User: The target is a hemerythrin domain-containing protein from the Telluria group.

Target sequence: MSNLSSISQYLEHDHQYCDDLYMQAEEHVAETRLAEGAAALQRFMLAFELHLTREEHLLFPELEKHLGSQGGPTAVMRMEHEQMRAILRQMLGAIEHADIDSFFDFADHLRMLMRQHNLKEENVLYPMADRILGASSTAMLEQLSDTSLPVQNPAQGVAA

Starting minibinder sequence: SFLELMVNEAIAKADKSPAIALMFFNMMGFPPSDQITLTKLAIQKLTDEIKSGKVSEEEAERKKRTIKNLKKVLKIAKKKYAAQ

Computed backbone of the complex, before any changes:
């Protein structure tokens, strides 16, 4: 936390944490350790859902107020969040049915989408948030780091 | 103002690279005509700041590099506009 003094730094660190968890899940499935792979994927999905929910409920609404629109860059990010949630549910289902080929097809799609999504956030959205919020970014950081924020169970998916 | 915010964001992104500035424009959904306008305003703002004499030599050189990046962005935005 000592190097996490901006919205960009905090959320980029959280991206790295999520990426590390995801890699563990892929490694287990690649070695045909499917029970371990499912457990690792669920750990990733929980951490990732917390990350997405904090953006959707805290960061994005604040940005939308300053931008005067919900139809701009945050709408794109929200749509991509739903796409990644759907892919993750398909990946967990593939593990549960021992369908390793489908798992890796979905995983290829997820990695591409996640990479492009994170690049847009890290290079465009998060730095914009740091500048727009200015002095208010400290209050936003406190909210983003608050572990009491409810998170939906990733295994159940997000109700539409 | 919203226009001033968008010009300042375009400058900040172009300071990193032309690709990041174009990514910003695409995420905002700006049509090529708006990309051209914002880029020209960004170049003008930086040019005025350099001419003011109120910036250090180091700051001026950084702004000139950002202008070079913005000129690359402008070329691409104009190409997109012509292709419509």
């Amino acid at each position: 936390m000592s190097n996490l003094s901006s919205i960009s730094q905090y959320l980029e660190h959280d991206h790295q944490y999520c990426d590390d968890l995801y890699m563990q899940a892929e490694e287990h499935v690649a070695e045909t350790r499917l029970a371990e792979g499912a457990a690792a994927l669920q750990r990733f999905m929980l951490a990732f859902e917390l990350h997405l929910t904090r953006e959707e409920h805290l960061l994005f609404p604040e940005l939308e107020k300053h931008l005067g629109s919900q139809g701009g860059p945050t709408a794109v990010m929200r749509m991509e969040h739903e796409q990644m949630r759907a892919i993750l549910r398909q990946m967990l289902g593939a593990i549960e049915h021992a369908d390793i080929d489908s798992f890796f097809d979905f995983a290829d799609h997820l990695r591409m989408l996640m990479r492009q999504h994170n690049l847009k956030e890290e290079n465009v959205l998060y730095p914009m948030a740091d500048r727009i919020l200015g002095a208010s970014s400290t209050a936003m950081l406190e909210q983003l780091s608050d572990t009491s924020l409810p998170v939906q169970n990733p295994a159940q998916g997000v109700a539409a | 103002s919203f226009l001033e915010l968008m010009v300042n964001e375009a400058i900040a992104k172009a300071d990193k690279s032309p690709a990041i500035a174009l990514m910003f424009f695409n995420m905002m959904g700006f049509p090529p005509s708006d990309q051209i306008t914002l880029t020209k305003l960004a170049i003008q703002k930086l040019t005025d700041e350099i001419k003011s004499g109120k910036v250090s030599e180091e700051e001026a050189e950084r702004k000139k590099r950002t202008i070079k990046n913005l000129k690359k962005v402008l070329k691409i935005a104009k190409k997109k506009y012509a292709a419509q």

Every structure and binding outcome here is computed rather than measured.

Explain how mutating the binder from M to F at position 28 changes binding to the target.

Model: It boosts predicted binding, and this design becomes the parent for the next mutation. M28, on the binder's second helix, rests against the target's P73. F28 keeps that contact and also reaches the target's L67 and M128, so the broad aromatic ring probably covers this nonpolar patch more fully.

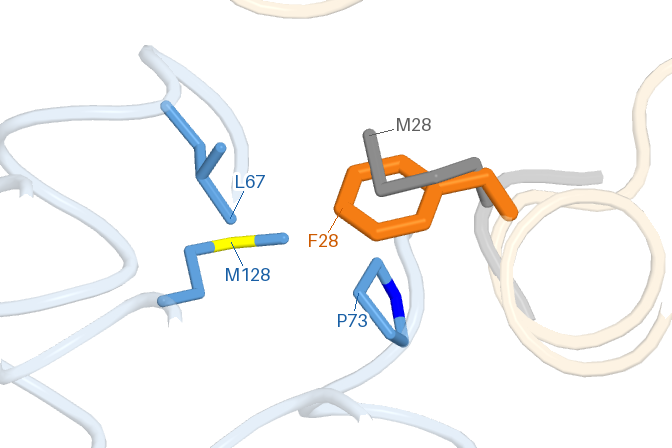
M to F at position 28, with the old side chain in gray, the new one in orange, and target residues L67, P73 and M128 in blue. Each close-up shows one of several predicted models, with close polar atoms joined by dashes; the description keeps to bonds found in a majority of the models.

User: Does K to N at position 72 weaken the interaction between the binder and the target?

Model: No, the predicted interaction is essentially unaffected, and the parent keeps K72. This position is on the binder's fourth helix, where neither lysine nor asparagine makes lasting contact with the target. That likely explains why removing the charge matters so little.

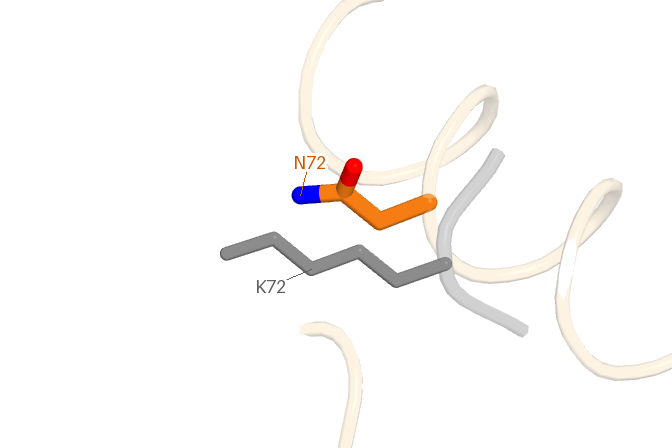
K to N at position 72, with no target residue near enough to be drawn.

User: Is the design with A to L at position 12 better, worse, or the same as the parent for binding the target?

Model: About the same in the predictions, so A12 stays. Alanine on the binder's first helix already lies against the target's R131, and the larger leucine finds no new partner. The binder's K13 also loses its hydrogen bond to the backbone of the target's V124, with no evident net cost.

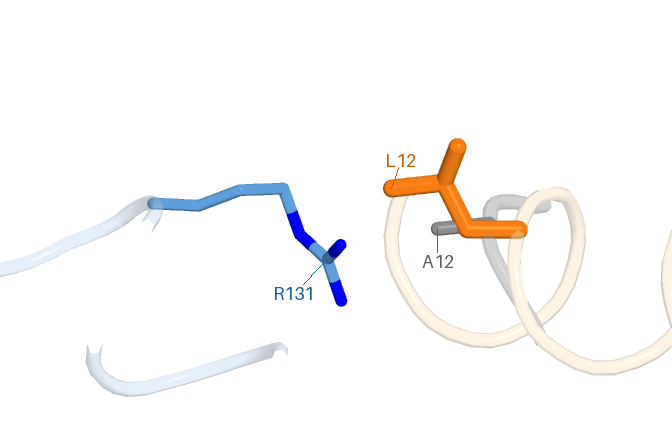
A to L at position 12, beside the target's R131.

User: Does E to Q at position 9 bring about stronger binding than the parent's?

Model: No, predicted binding weakens sharply, and E9 is retained. This first-helix glutamate touches the target's M128 and forms a salt bridge with its R131. Glutamine, similar in size but neutral, keeps the M128 contact and loses the bridge. The hydrogen bond from the binder's K13 goes too, but the previous design tolerates that loss, which points to the missing charge as the cause.

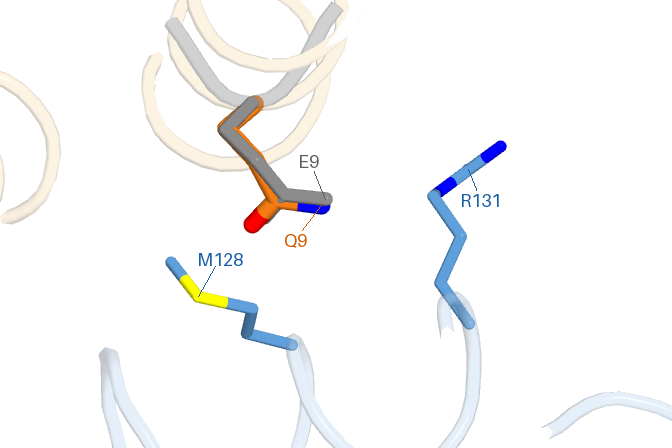
E to Q at position 9, with the target's M128 and R131.

User: Is the interaction with the target likely to be reinforced by M to L at position 27?

Model: Yes, it is predicted to be reinforced, and L27 joins F28 in the parent. Both side chains reach from the second helix to the target's P73, K120, V124 and L125, but leucine trades the target's M77 for V76. Its branched, less flexible shape may fit this spot better. The gain comes even though the binder's F24 loses contact with the target's M128.

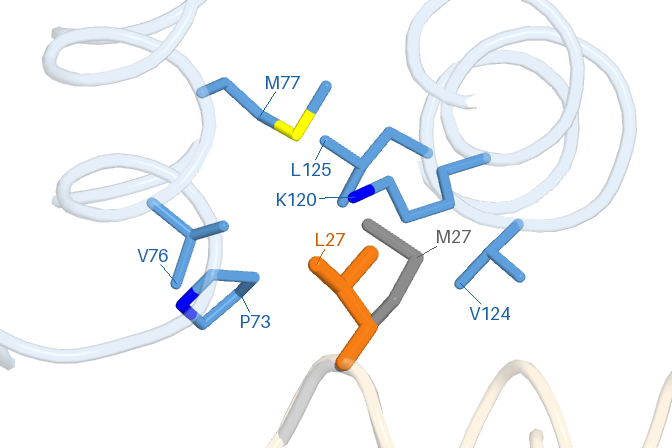
M to L at position 27, among the target's P73, V76, M77, K120, V124 and L125.

User: Could F to W at position 2 cost the binder some of its grip on the target?

Model: No, the modelled grip stays about as before, and F2 remains. At the start of the first helix, either ring only grazes the target's L67, so the extra bulk seems to have little to act on. The binder's A12 loses touch with the target's R131 without apparent penalty.

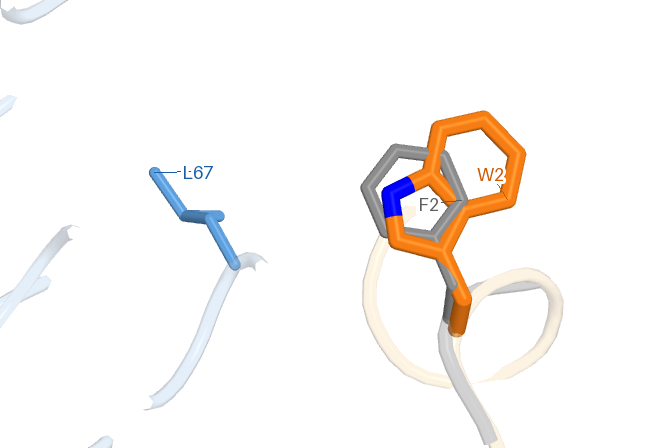
F to W at position 2, near the target's L67.

User: Briefly, how does F to G at position 28 change binding?

Model: It severely erodes predicted binding, so the parent keeps F28. Where the ring spans the target's L67, P73 and M128, glycine merely brushes P73, presumably leaving the patch largely uncovered. Glycine may also destabilize the helix. Elsewhere, the binder's F24 regains the target's M128, while the binder's M23 loses the target's L119.

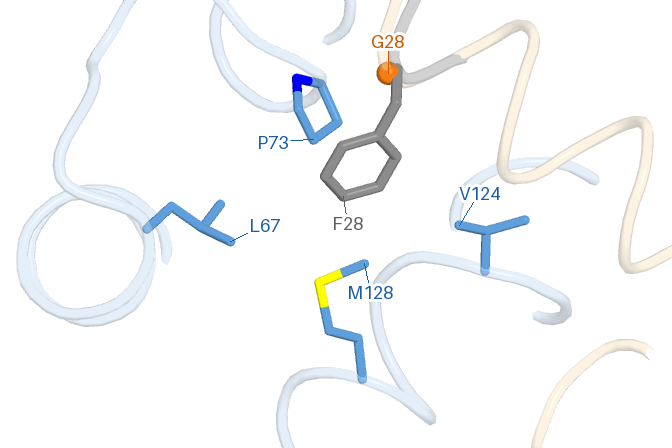
F to G at position 28, with the target's L67, P73, V124 and M128.

User: Does E to V at position 9 weaken the interaction?

Model: Yes, it greatly weakens the computed interaction, and the mutation is dropped. Valine still meets the target's M128 but cannot form a salt bridge with R131, again suggesting that the charge matters. Neighbours on the binder shift as well: A12 leaves the target's R131, and K13 gives up the target's V124 to hydrogen-bond with the backbone of N123.

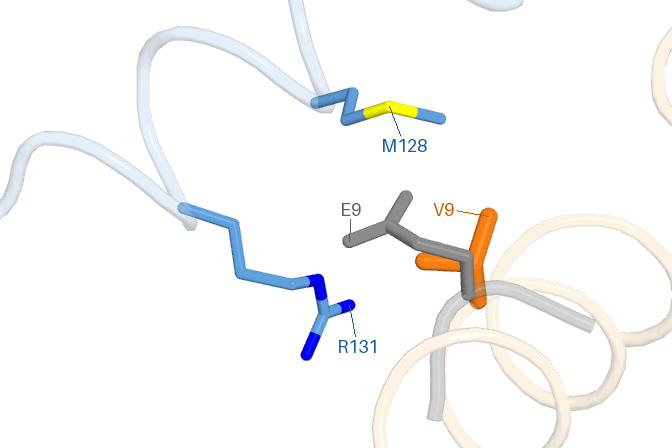
E to V at position 9, with the target's M128 and R131.

User: Is the design with L to G at position 5 better, worse, or the same as the parent?

Model: Far worse by prediction, so L5 stays. This first-helix leucine sits against the target's I132, whereas glycine has no stable contact. The binder also loses the A12 contact and K13 hydrogen bond farther along the helix. Lost nonpolar packing and a floppier helix could both contribute.

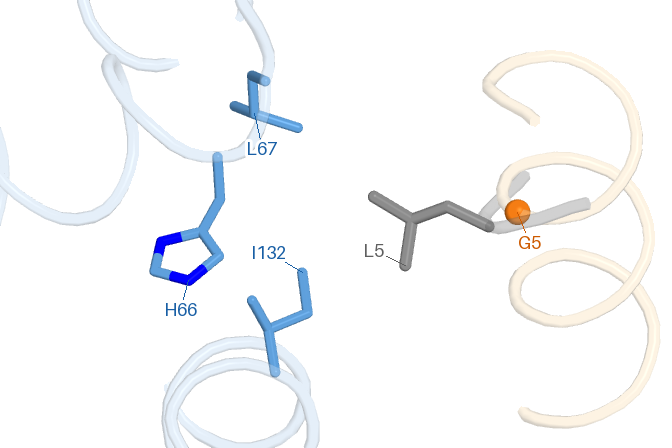
L to G at position 5, with the target's H66, L67 and I132.

User: Does L to F at position 5 give stronger binding than the parent's?

Model: No, modelled binding weakens, though less than with glycine, and leucine is kept. Phenylalanine holds on to the target's I132 and adds H66 and M128. The binder's F24 also gains the target's M128, while its A12 loses the target's R131. These contacts do not readily explain the decline, but they show that touching more residues need not mean a better fit.

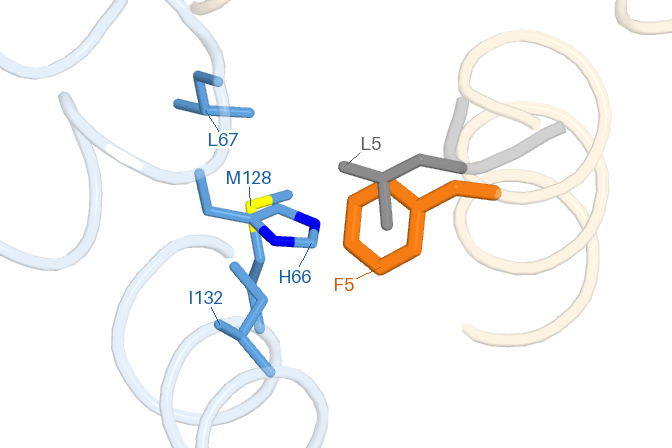
L to F at position 5, with the target's H66, L67, M128 and I132.

User: Is I to Q at position 20 likely to reinforce the interaction?

Model: No, it is predicted to be badly undermined, and I20 remains. Isoleucine on the second helix leans on the target's N123. The glutamine design cannot be placed on the target with confidence, so its contacts are unknown. A nonpolar side chain may be needed to seat this helix, but that explanation is tentative.

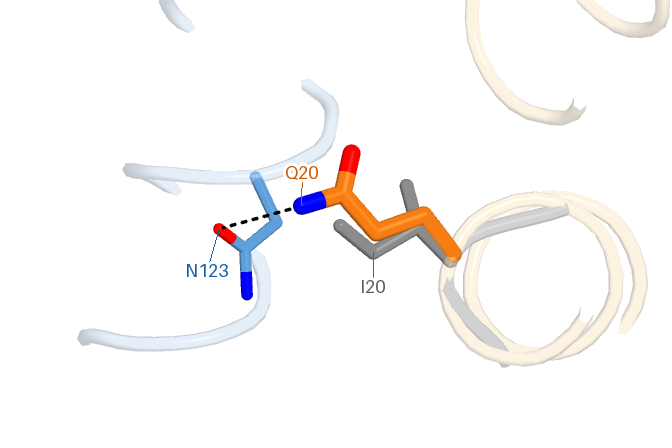
I to Q at position 20, with the target's N123.

User: Now that the parent carries L27, could E to Q at position 9 cost the binder some of its grip?

Model: Yes, the predicted grip loosens greatly here too, so E9 stays. Glutamine again touches the target's M128 without bridging to R131, and the binder's A12 contact and K13 hydrogen bond disappear. The improvement at position 27 apparently does not make the charge dispensable.

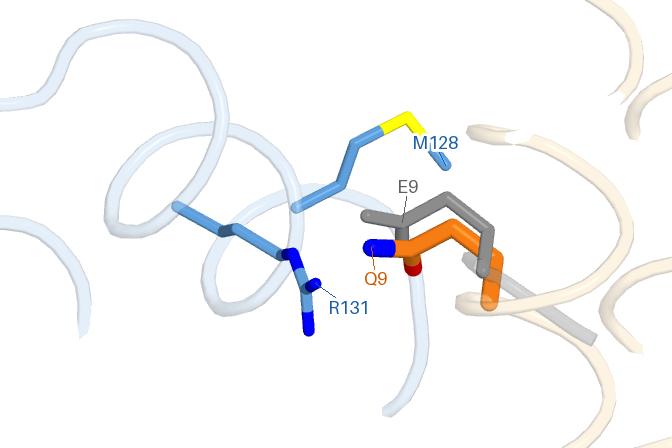
E to Q at position 9, shown with target residues M128 and R131.

User: What does F to I at position 28 do to binding?

Model: It erodes computed binding by a wide margin, and F28 is retained. Isoleucine contacts the target's P73 but misses L67 and M128. The binder's F24 picks up M128 without rescuing the design, and its A12 loses the target's R131. Taken with methionine and glycine, this suggests that the position needs the ring's reach and breadth as well as its nonpolar character.

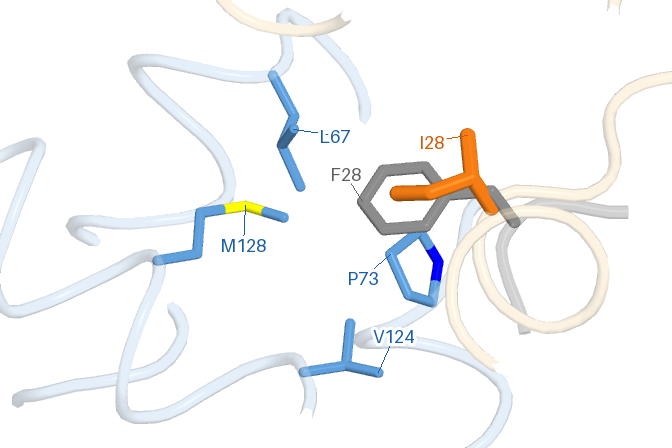
F to I at position 28, with the target's L67, P73, V124 and M128.

User: Does K to M at position 16 weaken the interaction?

Model: No, the modelled interaction is essentially unchanged, and the parent keeps K16. This first-helix lysine has no consistent partner on the target, and methionine only skims the target's N123, so the position looks peripheral. Once more, the binder's K13 loses its hydrogen bond with little consequence.

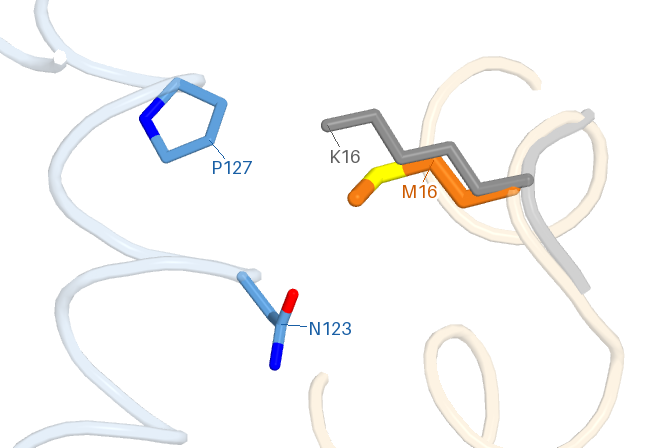
K to M at position 16, near the target's N123 and P127.

User: Is the design with L to Y at position 27 better, worse, or the same as the parent?

Model: Worse in the predictions, so L27 stays. Tyrosine keeps all of leucine's partners, adds the target's M77 and hydrogen-bonds to the backbone of its P73. Next door, however, the binder's F28 loses the target's L67 and meets V124 instead. The bulky ring may be nudging its neighbour out of a favorable position, at a cost the new hydrogen bond does not repay.

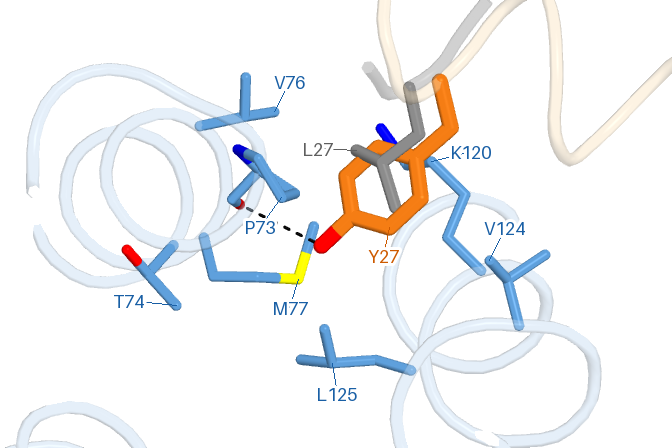
L to Y at position 27, among the target's P73, T74, V76, M77, K120, V124 and L125.

User: Does K to F at position 13 bring about stronger binding than the parent's?

Model: Yes, stronger binding is predicted, and F13 is carried forward. Lysine on the first helix touches the target's V124 and hydrogen-bonds to its backbone. Phenylalanine gives up that bond but lies against the target's V124, M128 and R131. This broader packing probably outweighs a bond that already looks expendable. The design improves even though the binder's L5, M23 and L27 lose contact with the target's I132, L119 and L125, respectively.

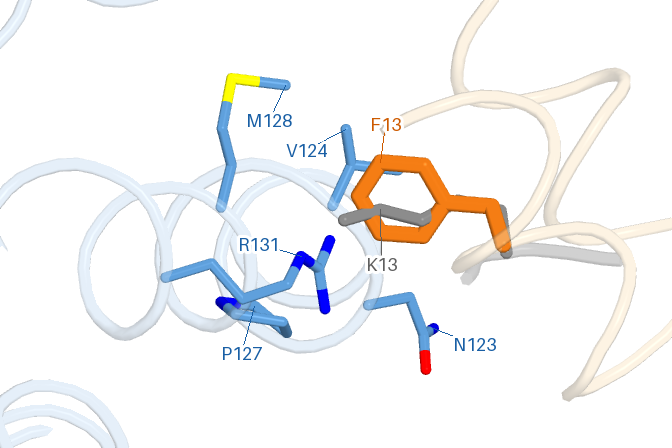
K to F at position 13, with the target's N123, V124, P127, M128 and R131.

User: Is the interaction likely to be reinforced by E to D at position 9?

Model: No, it is expected to be undermined, and E9 is kept. Aspartate preserves both the contact with the target's M128 and the salt bridge with R131, and the binder's M23 regains the target's L119, so the contacts alone do not explain the loss. The shorter side chain may make the bridge with poorer geometry. The penalty is milder than those of glutamine and valine in earlier parents, consistent with the charge still helping.

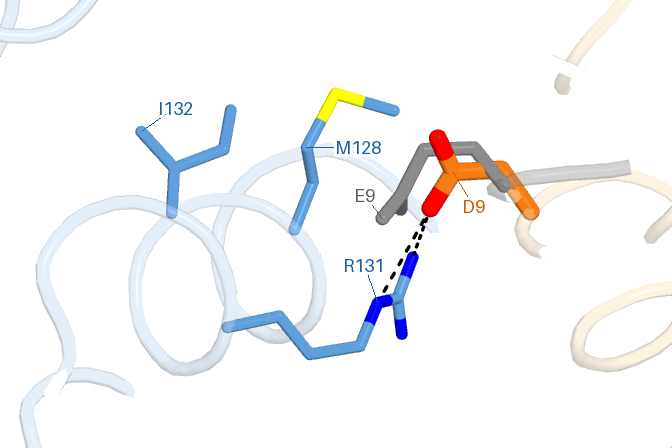
E to D at position 9, with the target's M128, R131 and I132.

User: Which design is best overall?

Model: The best combines K to F at position 13, M to L at position 27 and M to F at position 28. It is predicted to bind far better than the starting design, and its interface is modelled with confidence.

Final sequence: SFLELMVNEAIAFADKSPAIALMFFNLFGFPPSDQITLTKLAIQKLTDEIKSGKVSEEEAERKKRTIKNLKKVLKIAKKKYAAQ

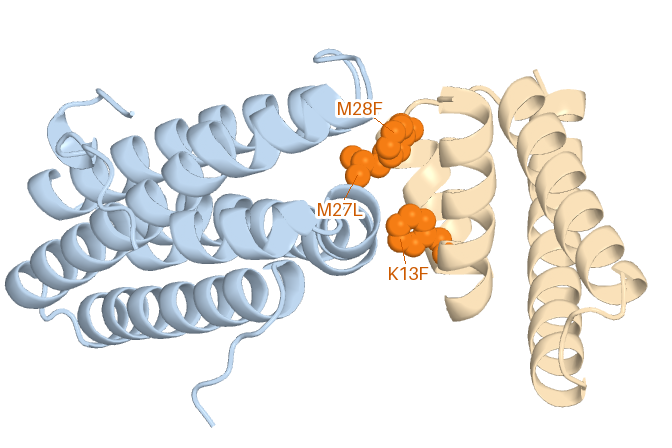
The whole final complex, with the target in pale blue, the binder in pale orange, and side chains that differ from the start as orange spheres.

User: What does this target want from a binder?

Model: The predictions favor well-fitted nonpolar side chains on the binder's first two helices, together with a salt bridge. Phenylalanine suits position 28, over the target's L67, P73 and M128, and position 13, over its V124, M128 and R131. At position 27, facing the target's P73, V76, K120 and V124, leucine does better than methionine or tyrosine. Position 9 favors glutamate, whose charge and length appear suited to the target's R131.

The predictions also support keeping the binder's I20 and L5, although the evidence for I20 is one uncertain model and L5 no longer contacts the target's I132 in the final design. The binder's M23 and F24 lie in the interface but are untested, while the mutations at positions 2, 12, 16 and 72 make little difference.

The changes to avoid, as predicted, are a neutral or shorter side chain at position 9, a smaller one at 28, tyrosine at 27, glutamine at 20, and glycine or phenylalanine at 5.